# An antibody Fv against the PPPDE domain of sdu1

The surface this antibody covers on the PPPDE domain of sdu1, a DeSI-like protein from Schizosaccharomyces pombe, consists mostly of loops. They present hydrophobic side chains and two glutamates beside a largely nonpolar patch of strand residues. All structures and binding effects described here come from computation rather than experiment.

Target sequence: MKVYINVYDLMPDSPVNKLAWTLGLGIYHTGLVLEGKEYAFGAHEIPGSTGVFATMPRPPLEGCRWRCSIALPNCTLPKPDVDRILIRLSQEFTGLSYSLLERNCNHFTNAAAIELTGSPIPSFLNRISRIGLAFPTITNALL

Starting Fv: VH: QVQLVQSGAEVKKPGASVKVSCKAFGYTNLMSRYHWVRQAPGQGLEWVGWIKMLFGDTNYAQKFQGRVTMTRDTSISTAYMELSRLRSDDTAVYYCARSYFFAQYFGIWGQGTMVTVSS VL: DIQMTQSPSSVSASVGDRVTIACRASESINMYLNWYQQRPGKAPQLLIYAASNLYSGVPSRFSGSGSGTDFTLTINSLQPEDFATYYCQQYYSRRYTFGGGTKLEIK

Structure prediction before any mutation:
């Protein structure tokens, strides 16, 4: 099964953002595409309910811009095993568990990429959250 | 419990401005968007625009371009809508509502703020 | 902007009836449509998201269907608390729009 990720930029369009993209320092959202569906993780307020959404690829997400698609290795797992992985991740990634720094959309996409293909997503996609965790005083002031 | 609490009713004269606040209590995060929706007496719902908490960027309905300004203060989880050059047909209840990036529906609404514009 | 046209503008029905409310978009919005209920004097409440998904806590007598330009909200076995105004809302385009509303009156 063919697997790729769609990368979306969350920063407003600006000269600063163009430089951030070139350096891999932007704030990104990702979705994992498998069999014509895009799987992504986001916050909501319903207790106990999954935060994993399945949509058509490249849904109309207002306030972000598609940047690129990145191919991952093909998934060689049988369909029932793929379904079990997605169900389990959906149960783990609940809408109320969303955290910008510790459990964001890119953490789900990365977990799914590893389990389905054996390969992580490119590390720059979540770099800003890791920088934020390393400097908690500055980050807490901004949040 | 998750809740949006809006500022109180306002009475204004034509030509003035009004600023309505919407404070979030309970769960929140910076990936949220705050929408403003108004309803004139006896009329339907009208979307005014949204503001994203993360960067404060906005998106306004064409009808309100140039008259509405939305702002936010992340430190107190509060969104604001300011409407200028008020006319009598701006008389309405103004609701705030919250959505998230993928949960693109208005699951939580404020109680509404009545704004009355009269001479 | 995408125009959302609701029909009928009002409907009278009895408890236990099946009611169908239509919403038409001026161009295709795929499945990116929400339905809200507004009781008199109250803020709107979400019923259906993404055309057909029942929101948490909403009774199963409510259902949504459709895609593209034509959408339907159906209430099976109307209850007294369903007396309200119903709005569709598209989020396909950059600028969201609501339908004009359908007022449901109980005979």
């Amino acid at each position: 099964m063919k697997v790729y990720i769609n990368v979306y930029d969350l920063m407003p369009d600006s000269p600063v953002n163009k430089l951030a993209w070139t350096l891999g320092l932007g704030i990104y959202h990702t979705g994992l595409v498998l069999e014509g569906k895009e799987y992504a993780f986001g916050a909501h307020e319903i207790p106990g309910s999954t935060g994993v959404f399945a949509t058509m690829p490249r849904p109309p997400l207002e306030g972000c811009r598609w940047r690129c698609s990145i191919a991952l290795p093909n998934c060689t797992l049988p369909k029932p095993d793929v379904d079990r992985i997605l169900i389990r991740l959906s149960q783990e990634f609940t809408g109320l568990s969303y955290s910008l720094l510790e459990r964001n959309c890119n953490h789900f996409t990365n977990a799914a990429a590893i389990e389905l293909t054996g390969s992580p997503i490119p590390s720059f996609l979540n770099r800003i959250s890791r920088i934020g965790l390393a400097f908690p005083t500055i980050t807490n002031a901004l949040l | 419990q998750v809740q949006l609490v809006q500022s109180g009713a306002e009475v204004k004269k034509p030509g003035a401005s009004v600023k309505v606040s919407c404070k979030a209590f309970g769960y929140t995060n910076l990936m949220s968007r705050y929408h403003w929706v108004r309803q004139a007496p006896g009329q339907g719902l009208e979307w005014v625009g949204w503001i994203k908490m993360l960067f404060g960027d906005t998106n306004y309905a064409q009808k309100f371009q140039g008259r509405v300004t939305m702002t936010r203060d992340t430190s107190i989880s509060t969104a604001y809508m300011e409407l200028s050059r008020l006319r009598s047909d701006d008389t309405a209840v103004y609701y705030c509502a919250r959505s998230y990036f993928f949960a693109q529906y208005f699951g939580i609404w404020g109680q509404g703020t009545m704004v009355t514009v009269s001479s | 902007d995408i125009q959302m046209t609701q029909s009928p503008s009002s409907v009278s029905a009895s408890v236990g009836d099946r009611v169908t409310i239509a919403c038409r978009a001026s161009e295709s919005i795929n499945m990116y449509l929400n339905w809200y209920q507004q009781r008199p004097g109250k803020a709107p409440q979400l019923l259906i998201y993404a055309a057909s998904n029942l929101y948490s806590g909403v009774p199963s007598r409510f259902s949504g269907s459709g895609s593209g330009t034509d959408f339907t909200l159906t209430i099976n076995s109307l209850q007294p608390e369903d007396f309200a105004t119903y709005y569709c809302q598209q989020y396909y385009s950059r600028r969201y729009t609501f339908g004009g509303g359908t007022k449901l009156e109980i005979k």

Numbering is sequential along each chain. Binder residues are marked heavy or light, and unmarked residues belong to the target. Heavy CDR3 covers the strand patch of H29, A40, F41 and F53 and reaches E45, while both chains meet E62. Each mutant is compared with the template, the best design up to that point.

## 1. Light R94N

Light R94, in CDR3, forms a salt bridge with E62. If you make light R94N, predicted binding stays put, and the template is kept. Asparagine still touches E62 without pairing charges, so the bridge appears dispensable.

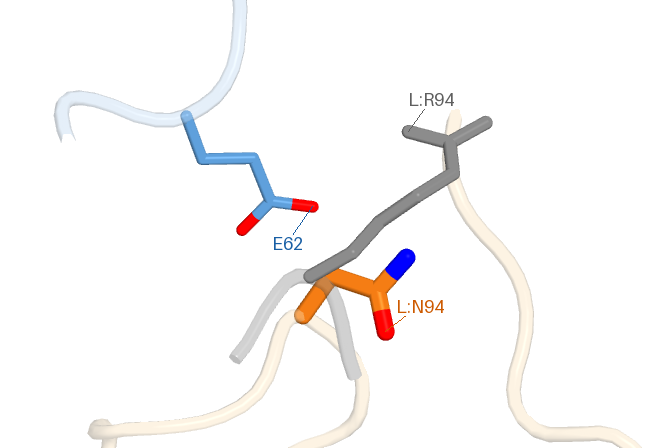
Light R94N beside E62, with the old side chain gray, the new one orange and target residues blue. Dashes in these pictures mark polar contacts in a single prediction; some don't hold up in repeat predictions, and the text doesn't count them.

## 2. Heavy L54F/N59Y and light S56Y

In the CDR2 loops, heavy L54 grazes L100, heavy N59 grazes E62, and light S56 rests on I46. Introducing these mutations keeps predicted affinity about level, and none is retained. Heavy F54 reaches I27, L100 and L143, light Y56 adds P47, and heavy Y59 has no stable partner. Lost hydrogen bonds to the E62 and G63 backbone may offset the gains.

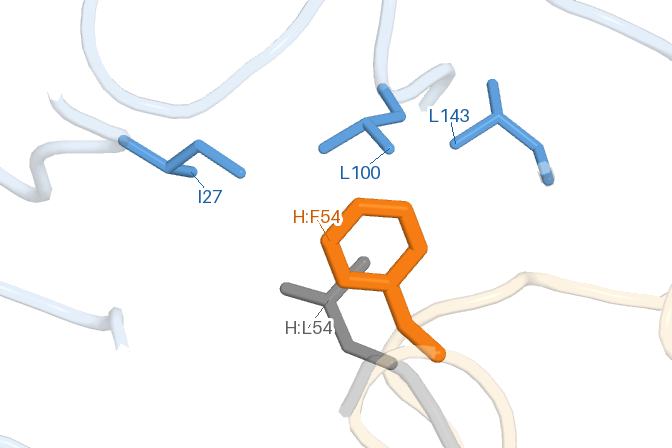
Heavy L54F with I27, L100 and L143.

## 3. Heavy F102L

Heavy F102, in CDR3, lies against H29, A40, F41, F53 and L61. Modelled binding under heavy F102L is greatly improved, and this mutant becomes the template. Leucine keeps those partners and adds G42, while heavy A103 reaches F53 and heavy Q104 bonds to the P60 backbone. The smaller, branched side chain probably fits the patch better and lets the loop settle.

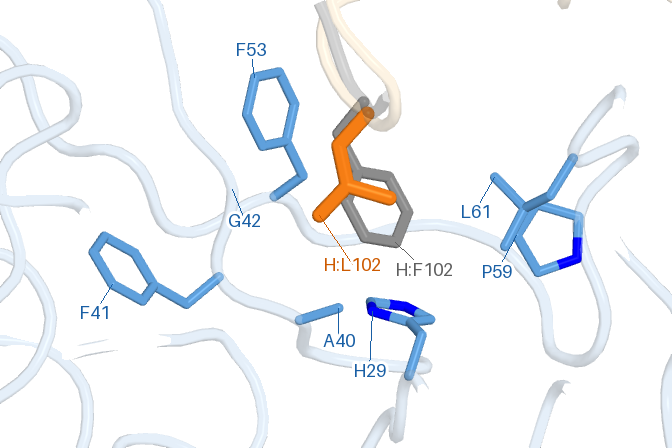
Heavy F102L among H29, A40, F41, G42, F53 and L61.

## 4. Light R94Q

In this template, light R94 touches E62 without a salt bridge. The computed verdict on light R94Q is essentially unchanged binding, so arginine stays. Glutamine hydrogen-bonds to the backbone of L61 and G63, again suggesting that this position needs no positive charge.

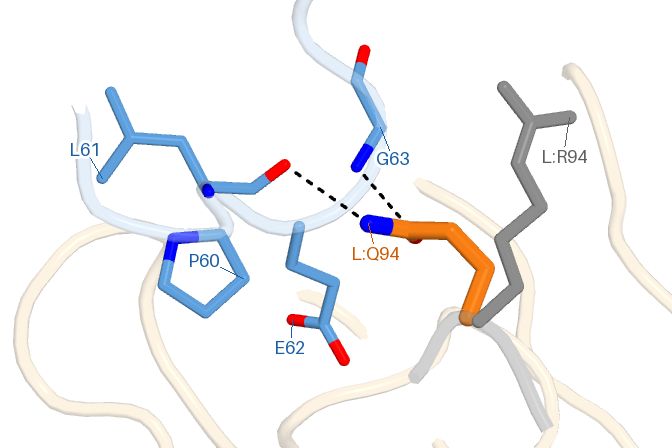
Light R94Q beside P60, L61, E62 and G63.

## 5. Heavy L102A

Heavy L102 covers the strand patch along with G42 and L61. The expected effect of heavy L102A on affinity is strongly detrimental, and leucine is kept. Alanine reaches only F53, and neighbouring heavy A103 loses its own contact there. A methyl group seems too small to fill the site.

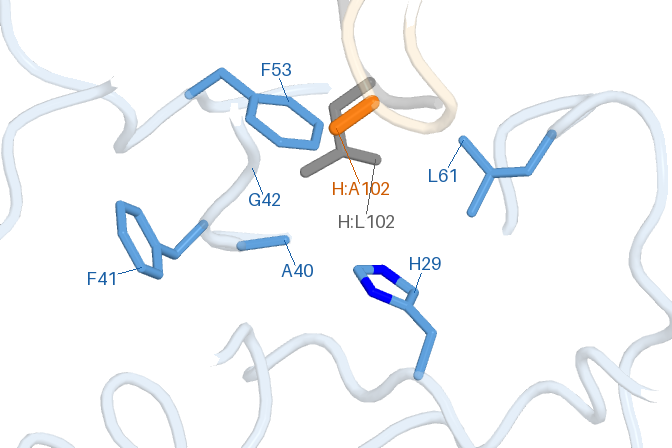
Heavy L102A among H29, A40, F41, G42, F53 and L61.

## 6. Heavy Y100N

Heavy Y100, in CDR3, lies along A43, H44 and E45 and hydrogen-bonds to E45. If you make heavy Y100N, predicted binding goes down, so the template stands. Asparagine retains the hydrogen bond and the A43 contact but no longer lies against H44 or E45. The ring's broad surface is probably what it lacks.

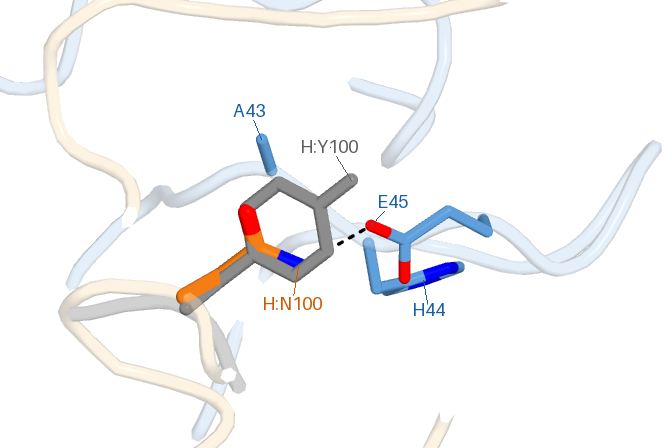
Heavy Y100N with A43, H44 and E45.

## 7. Light S93Y

Light S93, in CDR3, has no lasting contact with the target. Introducing light S93Y leaves modelled affinity much as it is, and serine remains. Tyrosine finds no partner either, which may be why its extra bulk matters little.

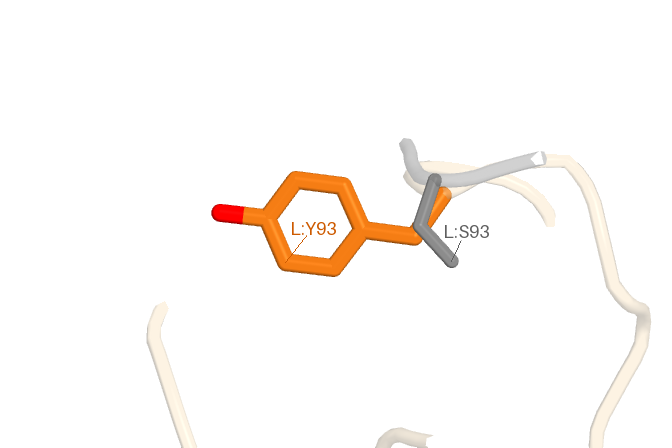
Light S93Y, with no target residue near enough to draw.

## 8. Heavy R33T

Heavy R33, in CDR1, leans on E62 and hydrogen-bonds to its backbone. Predicted binding under heavy R33T is improved, and the mutation joins the template. Threonine only brushes E62, while heavy K52 moves its backbone hydrogen bonding from L10 and G63 to E62. The contacts do not readily explain the gain, though removing a long side chain may relieve crowding.

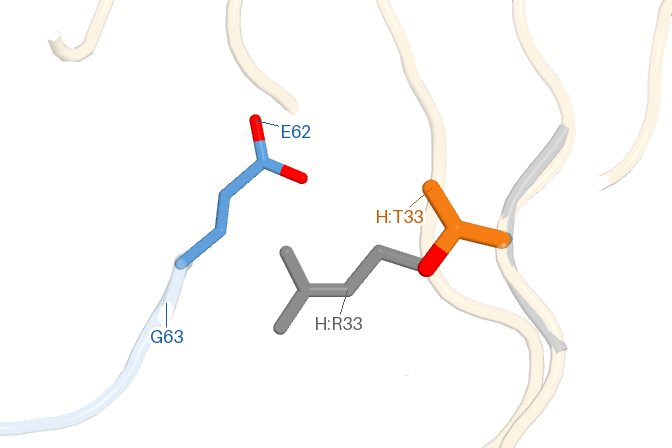
Heavy R33T beside E62 and G63.

## 9. Light N30Y

Light N30, in CDR1, does not steadily engage the target. The predicted verdict on light N30Y is about equal binding, leaving the template as it is. Tyrosine reaches M56, a reasonable partner for an aromatic ring, but this contact alone seems to add little.

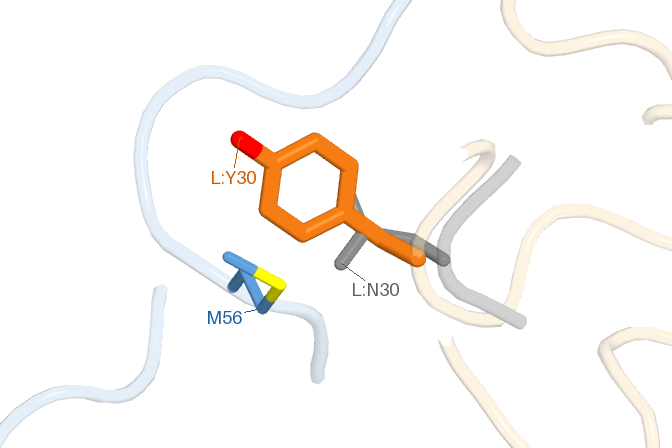
Light N30Y with M56.

## 10. Heavy D57Q

Heavy D57, in CDR2, sits against P12. No appreciable effect on affinity is expected from heavy D57Q, and the template stands. Glutamine keeps P12 and adds a hydrogen bond to the G63 backbone, which may merely replace a bond to water.

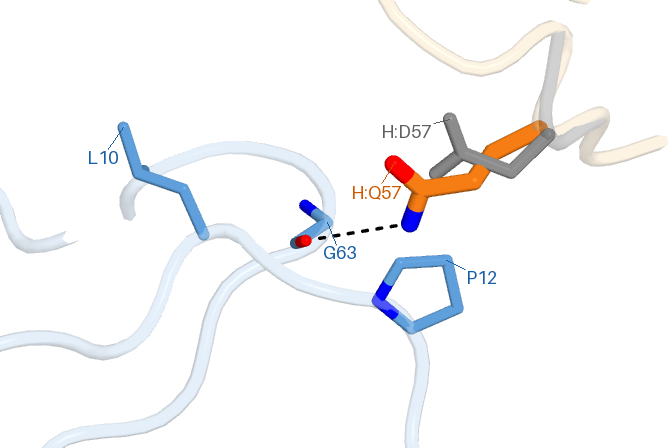
Heavy D57Q near L10, P12 and G63.

## 11. Light Y55F

Light Y55, in CDR2, rests on I46. If you make light Y55F, computed binding holds steady, and tyrosine is retained. Phenylalanine also meets I46, so this nonpolar contact apparently does not need the hydroxyl.

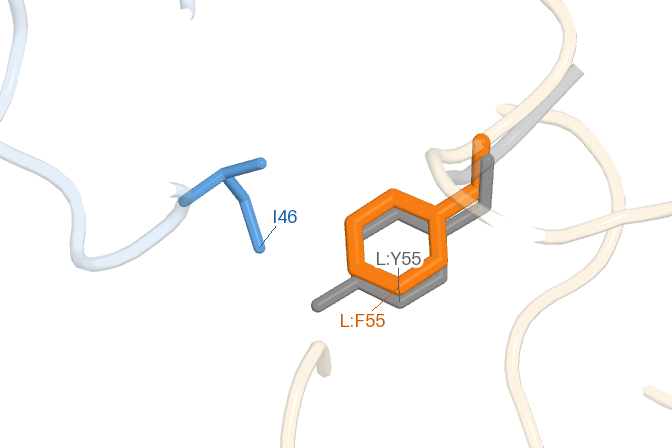
Light Y55F beside I46.

## 12. Light Y32L

Light Y32, in CDR1, lies against P60. Introducing light Y32L roughly maintains predicted affinity, and the template is unchanged. Leucine contacts P60 too, suggesting that an aliphatic surface serves this proline about as well as a ring.

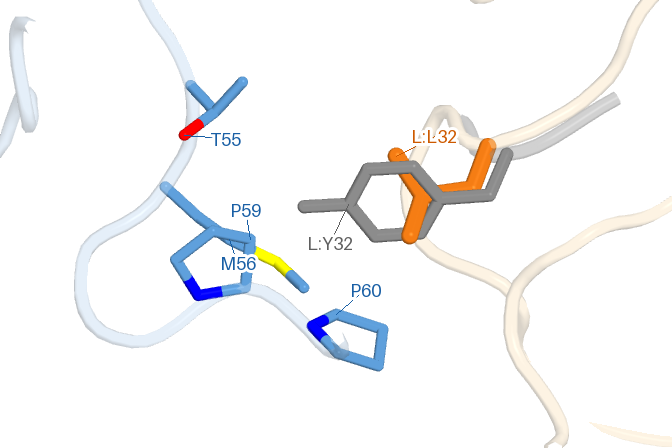
Light Y32L near T55, M56, P59 and P60.

## 13. Heavy Y27W/W50R/K52H

Heavy Y27, in CDR1, touches E45 and L96. In CDR2, heavy W50 and heavy K52 both touch G63 and hydrogen-bond to E62, the lysine through the target's backbone. Modelled binding under heavy Y27W/W50R/K52H is impaired, and the mutant is set aside.

Heavy W27 adds H44 and heavy R50 forms a salt bridge with E62, but heavy H52 disengages and heavy F55 loses P12 and I27. Disturbed CDR2 packing may outweigh the new charge pair, although no single mutation can be blamed.

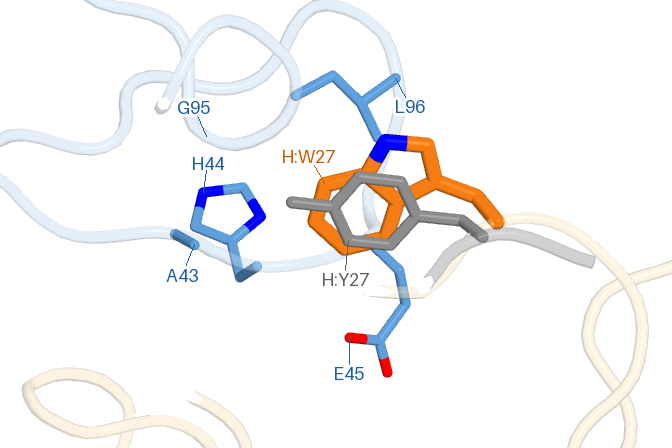
Heavy Y27W with A43, H44, E45, G95 and L96.

## 14. Heavy D57Q/F101L and light N30Y

Heavy D57 touches P12, heavy F101 in CDR3 contacts L10, H29, L61 and C64, and light N30 has no regular partner. The computed verdict on this combination is slightly improved binding, and all three mutations enter the template.

Heavy Q57 adds a bond to the L10 backbone, heavy L101 keeps only H29 and C64, and light Y30 meets M56. Heavy D57Q and light N30Y are each about neutral alone, so the small gain could reflect either heavy F101L or the mutations acting together.

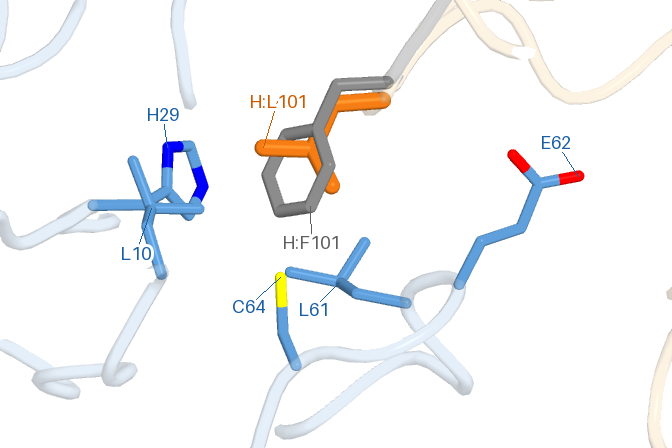
Heavy F101L among L10, H29, L61, E62 and C64.

## 15. Heavy T33D/F55Y and light Y30E

Heavy T33 now hydrogen-bonds to E62, heavy F55 in CDR2 covers L10, M11, P12 and I27, and light Y30 rests on M56. The expected effect of these mutations on affinity is detrimental, and none is kept.

Heavy D33 loses E62, as do heavy H35 and heavy S99. Heavy Y55 gives up I27, and light E30 scarcely reaches M56. Repulsion between the new aspartate and E62 is plausible, but cannot be separated from the lost packing.

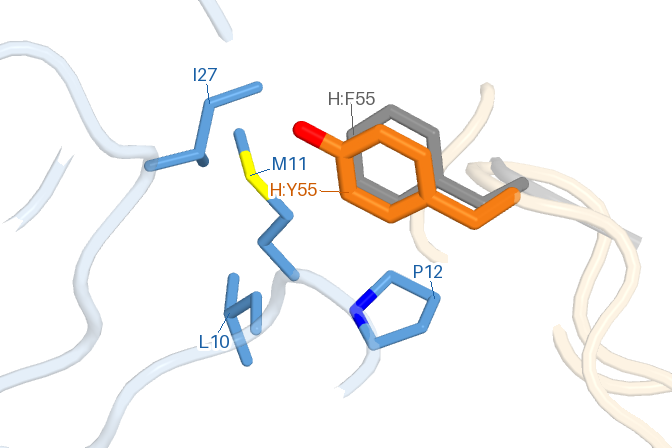
Heavy F55Y with L10, M11, P12 and I27.

## 16. Heavy Y100F

Heavy Y100 still spans A43, H44 and E45, with a hydrogen bond to E45. If you make heavy Y100F, predicted binding stays about level, and tyrosine remains. Phenylalanine loses E45 but keeps A43 and H44. Since asparagine keeps the bond and fares worse, ring packing appears to matter more than the hydroxyl.

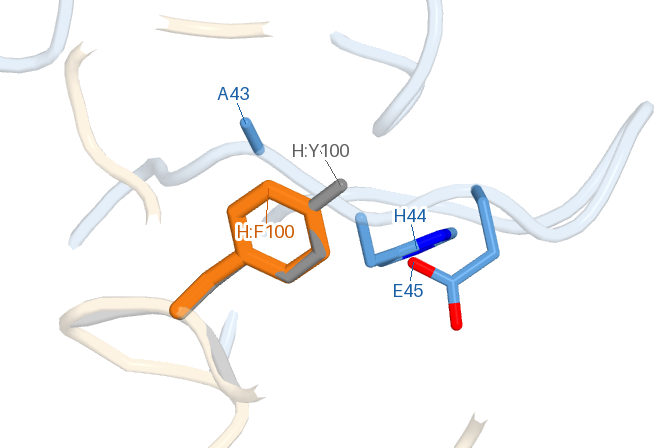
Heavy Y100F beside A43, H44 and E45.

## 17. Heavy N29S/K52S/L102P

Heavy N29, in CDR1, skims A43 and Y98, heavy K52 engages E62 and G63, and heavy L102 covers the strand patch and G42. Introducing heavy N29S/K52S/L102P roughly preserves modelled affinity, and the template is kept.

Heavy S29 skims only Y98, heavy S52 loses steady contact, and heavy P102 retains A40 and F53. These losses leave the tolerance largely unexplained. Proline offers more nonpolar surface than alanine, and new contacts from heavy Y27 and heavy Q57 may compensate.

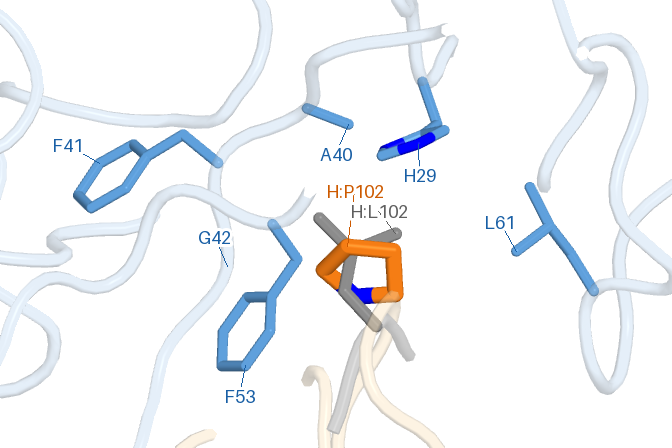
Heavy L102P among H29, A40, F41, G42, F53 and L61.

## What the target asks of a binder

The best design is mutant 14, which carries heavy R33T/D57Q/F101L/F102L and light N30Y and is predicted to bind far better than the starting Fv.

Final Fv: VH: QVQLVQSGAEVKKPGASVKVSCKAFGYTNLMSTYHWVRQAPGQGLEWVGWIKMLFGQTNYAQKFQGRVTMTRDTSISTAYMELSRLRSDDTAVYYCARSYLLAQYFGIWGQGTMVTVSS VL: DIQMTQSPSSVSASVGDRVTIACRASESIYMYLNWYQQRPGKAPQLLIYAASNLYSGVPSRFSGSGSGTDFTLTINSLQPEDFATYYCQQYYSRRYTFGGGTKLEIK

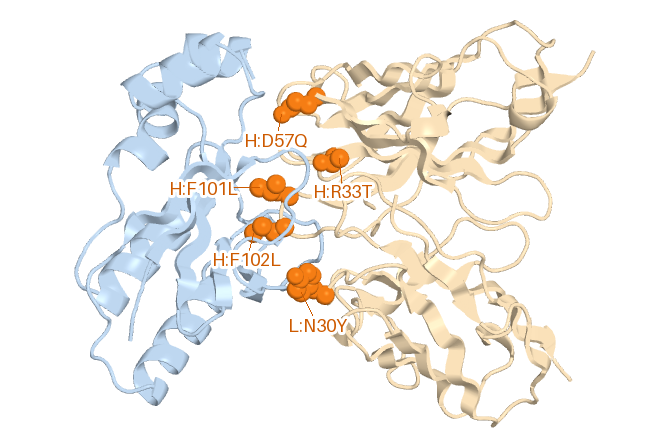
The final complex, with the target pale blue, the binder pale orange and side chains that differ from the start as orange spheres.

The predictions favor an interface anchored by heavy CDR3. Heavy 102 does best with a medium-sized hydrophobic side chain, leucine, on the strand patch. Heavy 100 calls for an aromatic ring along A43 and H44, with or without a hydroxyl. Near E62, small, neutral threonine is preferred to arginine at heavy 33, and in the final model it shares the hydrogen bonding to that glutamate with heavy H35, heavy S99 and light Y96. The light-chain positions tested singly are tolerant but offer little gain.

The predictions disfavor alanine or phenylalanine at heavy 102 and asparagine at heavy 100. Less certainly, because the evidence comes from combined mutations, they also disfavor an acidic residue at heavy 33 and changes that pull heavy F55 away from I27. On this surface, a well-fitted side chain appears to count for more than an added hydrogen bond or salt bridge.